Mutations in an antibody Fv directed at the phosphocarrier protein HPr

The binder covers a mostly helical face of HPr, made up of a glutamate-rich helix near the C terminus, a neighboring helix, nearby loops and the edge of a strand. All structures and binding effects described here come from computational prediction, not from measurement.

Target sequence: MVERTVQVASSKGLHARPASLFSQAAAKSGQKVLVAKGAATPVNAASILGIISLGIEHGDELTVTVEGDNEQAVLEELAEFLTTDHDA

Starting Fv: VH: EVQLVESGGGLVKPGGSLRLSCAASGFTNSSDAMHWVRQAPGKGLEWVSSIYVNDKNIYYADSVKGRFTISRDNSGNSLFLQMNSLRVEDTAVYYCARKQSVYDPSGTTRLRFNWGQGTLVTVSS VL: QSVLTQTPSASGTPGQRVTISCSGSRSDNGLYIFYWFQQFPGAAPQLLIYRNNERASGVPARFSGSKSDTSASLAISGLRSEDEAHYYCAAREGIFTPLVFGGGTKVTVL

Co-folded model of the target and the binder:
Amino acid sequence: MVERTVQVASSKGLHARPASLFSQAAAKSGQKVLVAKGAATPVNAASILGIISLGIEHGDELTVTVEGDNEQAVLEELAEFLTTDHDA
Amino acid sequence: EVQLVESGGGLVKPGGSLRLSCAASGFTNSSDAMHWVRQAPGKGLEWVSSIYVNDKNIYYADSVKGRFTISRDNSGNSLFLQMNSLRVEDTAVYYCARKQSVYDPSGTTRLRFNWGQGTLVTVSS
Amino acid sequence: QSVLTQTPSASGTPGQRVTISCSGSRSDNGLYIFYWFQQFPGAAPQLLIYRNNERASGVPARFSGSKSDTSASLAISGLRSEDEAHYYCAAREGIFTPLVFGGGTKVTVL
């Protein structure tokens, strides 16, 4: 199991389109992926509704947790996505 | 410090085969994406193939599908390109490239994108 | 797969600002993440810009990247003779997608 805390870079936060792409990638990874905003209870990253319910905004700290045979590579890809400003 | 060293290039006739290797040093903890990118003499960069995670996210350019196979060993320290049914238009310098995230003590993430020196593949009658 | 179209050449005198454009086609697959690479004659490419607008380590601040929807721009302010090189944009359309290169731009310093 690996985890990382990143600051969300998108200036409009993790709104519907990047949230959908993020959740789809988590689901397709074949790994167990959890996301927590601050100290909040983690949600399943593969759930678009779970991700949207967090109300993720620009600069929010997210902790991404990945568990599985490919956990480190999946964490790296998801972290790069979250730390990219998609709204530039 | 990460270094990538390509090998296996050479002269081959059309229809022949070559296997390229890329040895990586200094990045034993990473499962980052790795790429083959080629450059024909006097031409631009052309993406050939990528491998992202444990052989499940593998992509090929249309020009090489069915002829080239990308793979890596389980440690992620070696990248391979098996090139079959080679054509004159496959003549190029073949680069191995690796994307690596580097975590700064200040809490920011930087990216390195490392390239090897390239290995020349010449396909000629 | 996506095609990236770059301006084929650009030129300027020392001290000028040069802008290189890179355009991708519309895609339903994701959001573009752009990279820029610098390549000197006889050398391997080197990373210049990543994640649309972040400079790689050691890259001078006079290099800047920006993105608008499916297009990206590289600006070189305060052009210097050592900036004469080929510049390639590259992009991927989100997570676990292939990296695709543009055709390259030759920058000439007059």
């Amino acid at each position: 199991m690996v985890e990382r805390t990143v600051q969300v870079a998108s200036s409009k936060g993790l709104h519907a389109r990047p949230a959908s792409l993020f959740s789809q990638a988590a689901a397709k990874s074949g790994q167990k992926v959890l996301v927590a905003k601050g100290a909040a209870t983690p949600v399943n990253a593969a759930s678009i509704l779970g991700i949207i319910s967090l109300g993720i905004e620009h600069g929010d700290e997210l902790t991404v947790t990945v568990e599985g045979d490919n956990e480190q590579a999946v964490l790296e890809e998801l972290a790069e996505f979250l730390t990219t400003d998609h709204d530039a | 410090e990460v270094q990538l060293v390509e090998s296996g290039g050479g002269l081959v006739k059309p229809g022949g085969s070559l296997r390229l290797s890329c040895a990586a040093s200094g990045f034993t903890n990473s499962s980052d994406a790795m790429h083959w990118v080629r450059q024909a003499p006097g031409k631009g960069l052309e993406w050939v193939s990528s491998i992202y995670v444990n052989d499940k996210n593998i992509y090929y350019a249309d020009s090489v599908k069915g002829r080239f196979t990308i793979s890596r060993d389980n440690s992620g320290n070696s990248l391979f390109l098996q090139m079959n049914s080679l054509r004159v238009e496959d003549t190029a310098v073949y680069y191995c490239a690796r994307k690596q995230s580097v975590y700064d003590p200040s809490g920011t993430t930087r990216l390195r994108f490392n390239w090897g020196q390239g290995t020349l593949v010449t396909v000629s009658s | 797969q996506s095609v990236l179209t770059q301006t084929p050449s650009a030129s300027g005198t020392p001290g000028q600002r040069v802008t290189i454009s890179c355009s991708g086609s519309r895609s339903d697959n994701g959001l573009y993440i752009f990279y820029w690479f610098q390549q000197f004659p006889g050398a391997a490419p080197q990373l210049l810009i990543y994640r649309n607008n972040e400079r790689a380590s050691g890259v001078p601040a006079r290099f800047s990247g920006s993105k608008s929807d499916t297009s990206a721009s590289l600006a070189i302010s305060g052009l210097r003779s050592e900036d004469e090189a080929h510049y390639y944009c590259a992009a991927r359309e989100g997570i676990f997608t292939p990296l695709v290169f543009g055709g390259g731009t030759k920058v000439t310093v007059l």

Numbering is sequential along each chain and follows no antibody scheme. Binder residues are marked VH or VL, and unmarked residues belong to the target. Each design is built on, and compared with, the best one so far, called the baseline.

Design 1 changes V to Y at VH position 53, in CDR-H2, and S to V at VH position 101, in CDR-H3. The pair is predicted to make the Fv bind better. VH Y53 rests against N70 and A73, as the valine does. VH S101 only grazes E76, whereas VH V101 packs against E76 and E80, plausibly covering the nonpolar stems of these glutamates. This comparison cannot divide the credit, and both mutations enter the baseline.

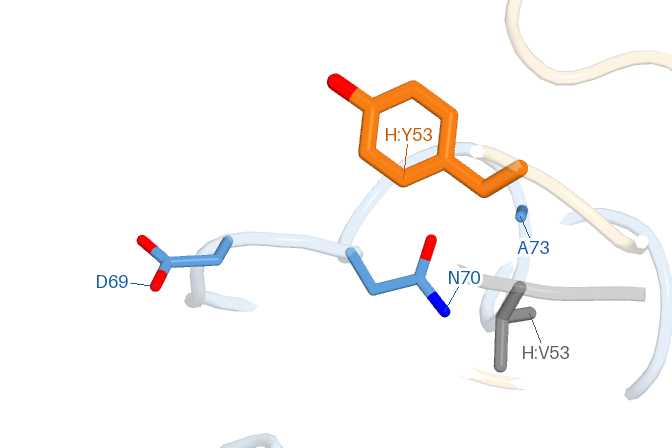
V to Y at VH position 53 beside D69, N70 and A73, with the old side chain gray, the new one orange and target residues blue. The close-ups each come from a single predicted structure, whose polar contacts are dashed; some don't hold up in repeat predictions, and the text doesn't count them.

Design 2, F to R at VL position 96 in CDR-L3, is likely a major setback. The phenylalanine lies against V74 and E77. Arginine keeps the main-chain hydrogen bond to E77 and adds one to the backbone of S29, but gives up the packing and forms no salt bridge. VH V101 also loses its packing. The site appears to need nonpolar bulk despite the acid nearby, and the baseline stands.

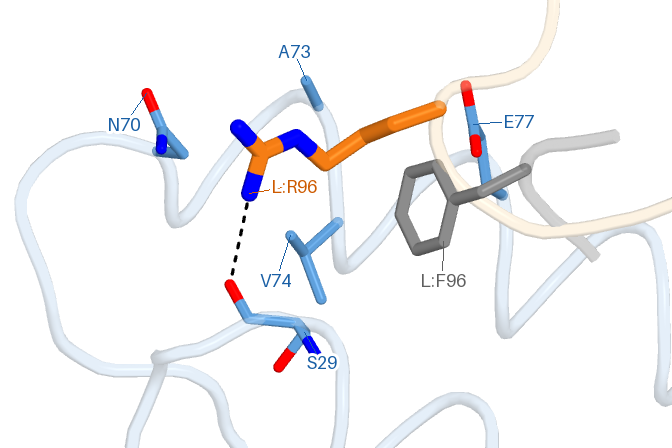
F to R at VL position 96, with S29, V74 and E77.

In design 3, after S to A at VH position 31 in CDR-H1, the Fv likely binds as before. Alanine retains the serine's packing on Q72 and A73 but cannot hydrogen-bond to E76. That bond seems to contribute little, and the mutation is not kept.

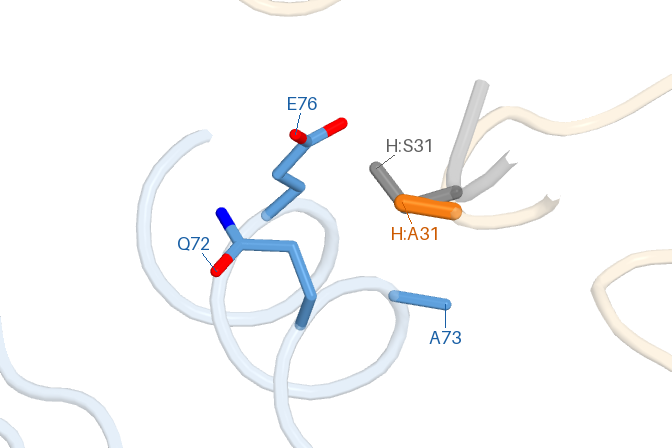
S to A at VH position 31, with Q72, A73 and E76.

Design 4 combines Y to K at VH position 52 with S to D at VL position 27, which pushes predicted binding downward. The lysine replaces tyrosine packing on E77 with a salt bridge, perhaps a poor trade because VH K99 and VL R92 already pair with that glutamate in the starting complex. In CDR-L1, VL S27 brushes R17, while VL D27 makes no lasting contact. Neither mutation is isolated, and both are dropped.

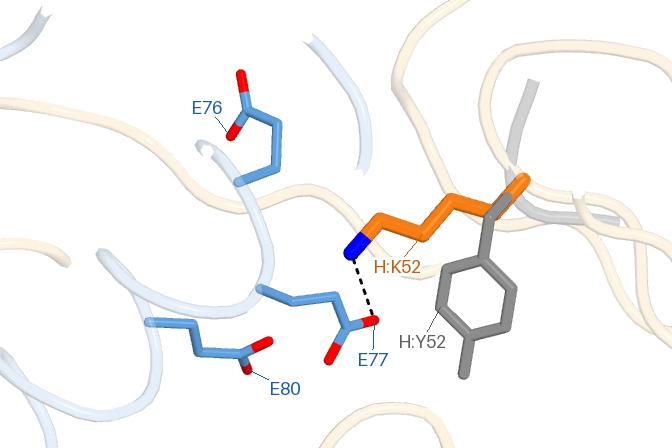
Y to K at VH position 52 near E76, E77 and E80, with the old binder laid onto the new pose.

Design 5 carries Y to H at VH position 103 and N to D at VL position 29, and is predicted to bind much worse. In CDR-H3, the tyrosine spans R4, E76 and A79, bridging strand and helix, but the smaller, more polar histidine packs only on R4. VL position 29 skims R17 and L21 with either residue. The lost packing is the more plausible cause, although the pair alone cannot establish this. Neither is retained.

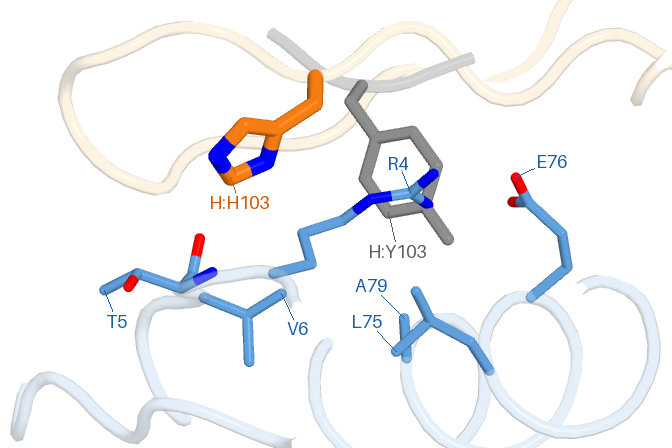
Y to H at VH position 103, with R4, V6, L75, E76 and A79.

Design 6, S to E at VH position 106, is likely a wash. Both side chains make only glancing contact with Q7, so the added charge in this part of CDR-H3 has no evident partner. The baseline is unchanged.

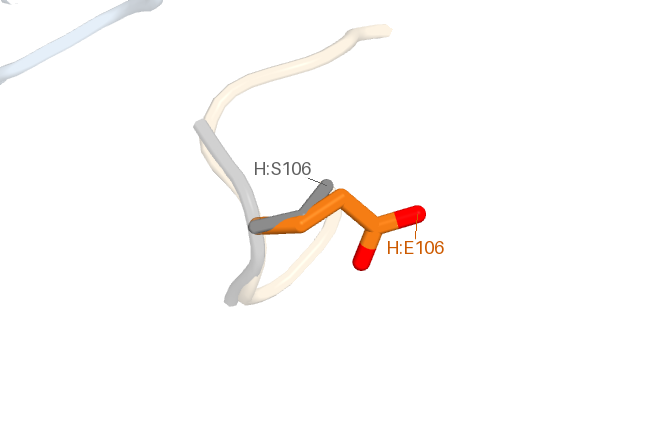
S to E at VH position 106, with no target residue close enough to be drawn.

In design 7, after I to V at VL position 95, the expected binding is about the same. This CDR-L3 isoleucine sits between the helices, against F22, A25, E77, L78 and F81. The shorter valine no longer reaches F22 or L78 but holds the rest, which apparently suffices. Isoleucine stays.

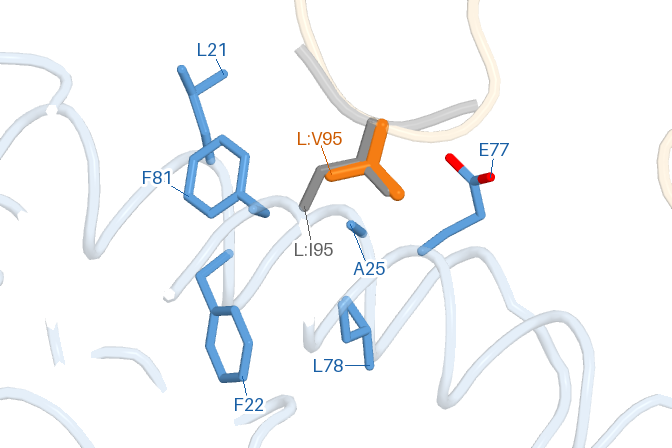
I to V at VL position 95, with F22, A25, E77, L78 and F81.

Design 8, Y to F at VH position 103, pushes predicted binding upward. Without the hydroxyl, the ring keeps R4, E76 and A79 and also reaches V6 and L75, suggesting that a fully nonpolar side chain settles better between strand and helix. VH T109 gains packing on A79 and VL R51 engages T83, although VH V101 slips off E80. This design becomes the baseline.

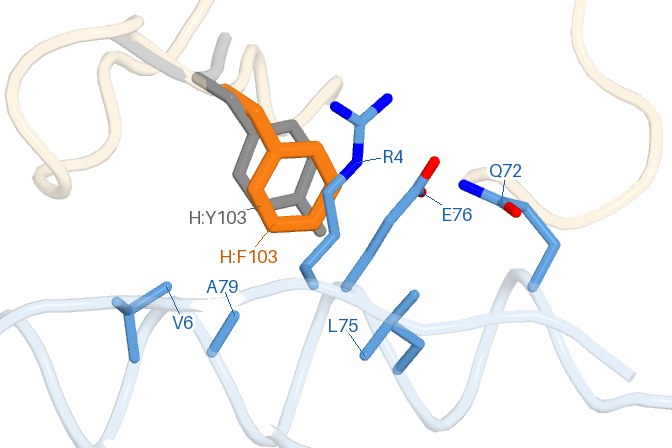
Y to F at VH position 103, with R4, V6, L75, E76 and A79.

Design 9 introduces Y to Q at VH position 53 and G to M at VH position 107, with no appreciable difference in predicted binding. Glutamine keeps N70 and A73, loses V74, and hydrogen-bonds to the backbone of A73 in place of that of S29. Methionine preserves the glycine's backbone-to-backbone bond with Q7 and adds packing on T5, V6, Q7 and E61. The effects may cancel or may both be small, and neither mutation is adopted.

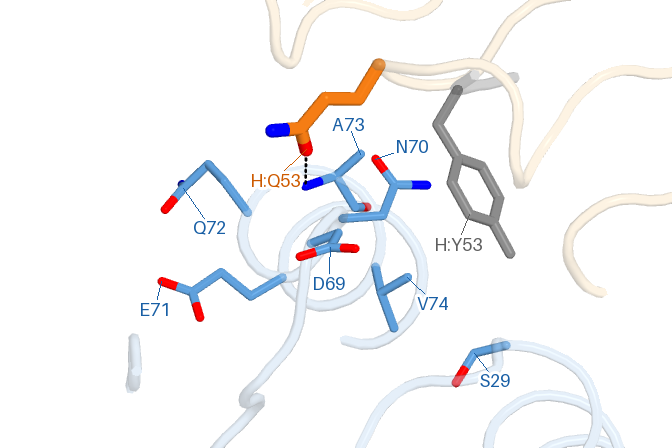
Y to Q at VH position 53, with S29, N70, A73 and V74.

Design 10 makes N to D at VL position 29 on its own and is likely neutral. The aspartate stays at the fringe of R17 and L21, with no salt bridge to the arginine, and is not kept. Although the baseline has since changed, this points to the histidine as the source of the loss in design 5.

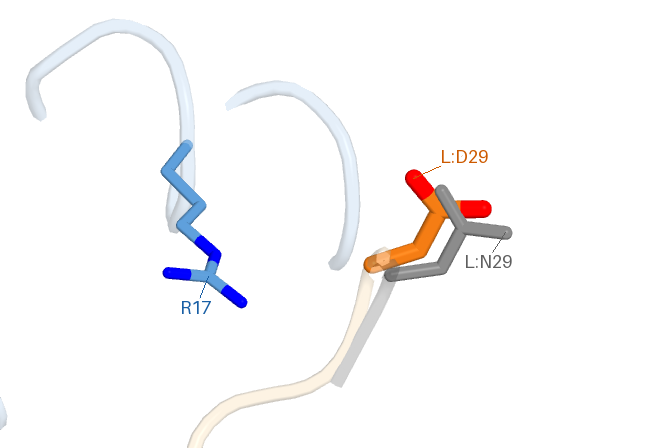
N to D at VL position 29, with R17.

In design 11, after Y to R at VH position 52 and V to K at VH position 101, the Fv likely binds far more loosely. The arginine keeps the packing on E77, adds A73 and forms a salt bridge with E77. The lysine trades valine's packing on E76 for a salt bridge, but also brings its charge close to R4. VH Y53 meanwhile loses its hold on S29 and N70. Charge repulsion and a shifted pose may outweigh the new ion pairs, and both mutations are discarded.

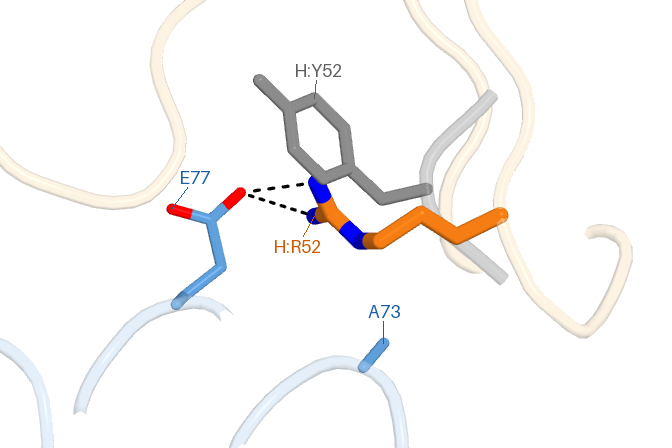
Y to R at VH position 52 near A73 and E77, with the old binder laid onto the new pose.

Design 12 pairs S to D at VH position 31 with L to T at VH position 111, moving computed binding upward. VH position 31 exchanges packing on A73 for a hydrogen bond to N70, and the main chain of VH Y53 now bonds to N70 too. In CDR-H3, threonine hydrogen-bonds to E80 where leucine only packs, while VL Y35 loses its bond to that glutamate and VH V101 regains its packing there. Small polar groups may suit these polar partners, though neither mutation is tested alone. Both join the baseline.

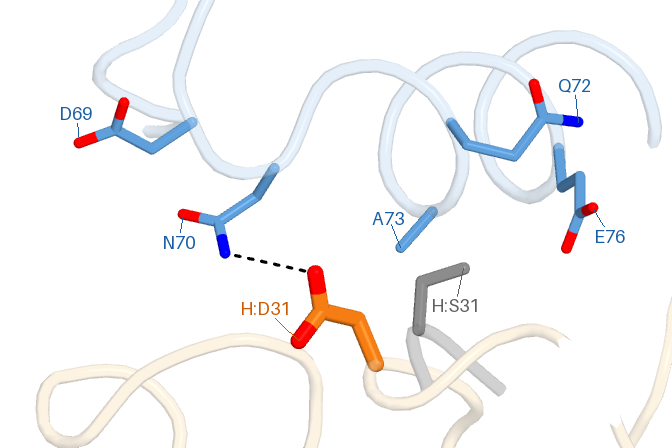
S to D at VH position 31, with N70, A73 and E76.

Design 13, with F to L at VH position 103 and S to N at VH position 106, is predicted to bind no differently. Leucine packs on R4, L75 and E76 and gains a main-chain hydrogen bond to R4, but misses V6 and A79. The asparagine, like the serine, hardly meets Q7. Nonpolar character thus seems to matter more than aromaticity at VH position 103. The baseline remains.

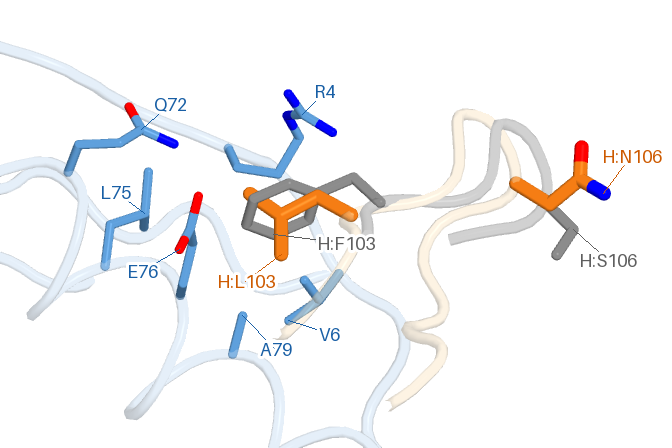
The design with F to L at VH position 103 and S to N at VH position 106, showing R4, V6, L75, E76 and A79.

Design 14, T to A at VH position 109, is likely a setback. Threonine packs on A79 and T83 and hydrogen-bonds to the latter, whereas alanine scarcely reaches T83. VH F103 also loses V6 and L75, and VH G107 its bond with Q7, so the threonine probably helps position CDR-H3 against the strand. It is retained.

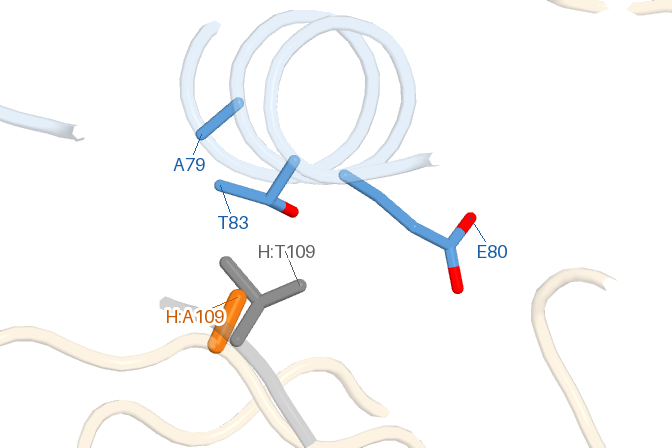
T to A at VH position 109, with A79, E80 and T83.

In design 15, after V to S at VH position 101, the Fv likely binds much more weakly. The return to serine leaves only marginal contact with E76 and E80, and VH F103 loses V6. This isolates the valine as important in the current baseline and suggests that it contributes to the gain in design 1. Valine stays.

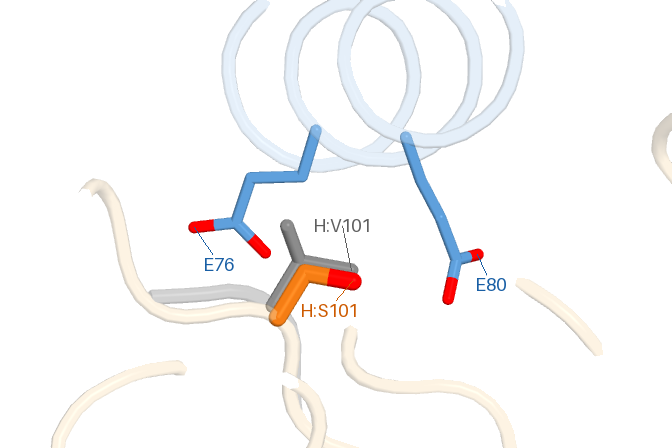
V to S at VH position 101, with E76 and E80.

Design 16 changes D to N at VH position 31 and Y to F at VH position 53, leaving predicted binding level. The asparagine loses the hydrogen bond to N70. Phenylalanine gives up A73 and the bond to the S29 backbone, but keeps its packing on S29, N70 and V74 and its main-chain bond to N70. The lost hydrogen bonds seem dispensable, or are offset by new contacts such as that of VH Y59 with K28. Neither mutation is carried forward.

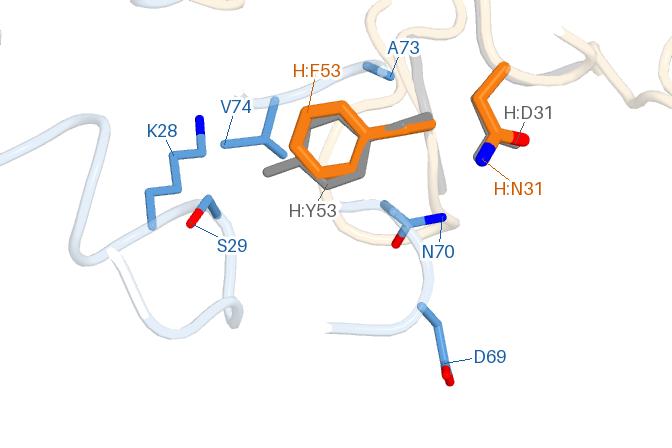
Y to F at VH position 53 and D to N at VH position 31, with S29, N70, A73 and V74.

Design 12 is the best overall, with a confidently modeled interface and predicted binding far better than at the start. It differs from the starting Fv by VH D31, Y53, V101, F103 and T111.

Final Fv: VH: EVQLVESGGGLVKPGGSLRLSCAASGFTNSDDAMHWVRQAPGKGLEWVSSIYYNDKNIYYADSVKGRFTISRDNSGNSLFLQMNSLRVEDTAVYYCARKQVVFDPSGTTRTRFNWGQGTLVTVSS VL: QSVLTQTPSASGTPGQRVTISCSGSRSDNGLYIFYWFQQFPGAAPQLLIYRNNERASGVPARFSGSKSDTSASLAISGLRSEDEAHYYCAAREGIFTPLVFGGGTKVTVL

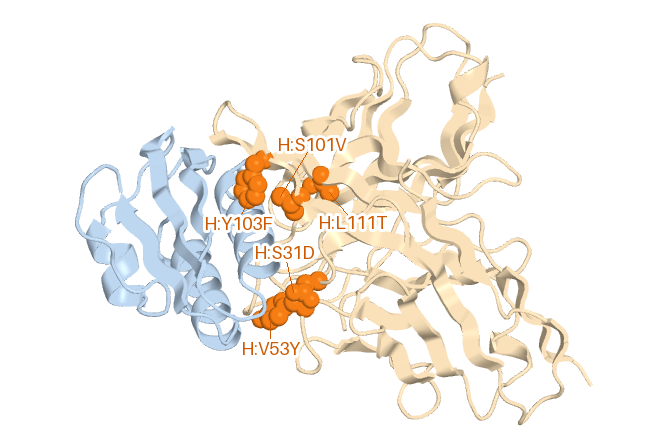
The whole final complex, with the target pale blue, the binder pale orange and the side chains that differ from the start as orange spheres.

On this face of HPr, the predictions favor nonpolar packing along the acidic helix: valine at VH position 101 over E76 and E80, phenylalanine or perhaps leucine at VH position 103 between R4 and L75, phenylalanine at VL position 96 against V74 and E77, and isoleucine or valine at VL position 95 near A25 and F81. They also favor threonine at VH position 109 beside T83 and, as a pair, VH D31 and VH T111. The salt bridges of VH K99 with E77 and E80 and of VL R92 with E80 persist, though untested. VH positions 31, 53 and 106 and VL position 29 appear tolerant. The changes to avoid are shrinking VH V101 or VH T109, placing histidine at VH position 103, and replacing packing residues with lysine or arginine, since designs that do so at VH positions 52 and 101 or VL position 96 are predicted to bind worse even when new salt bridges form.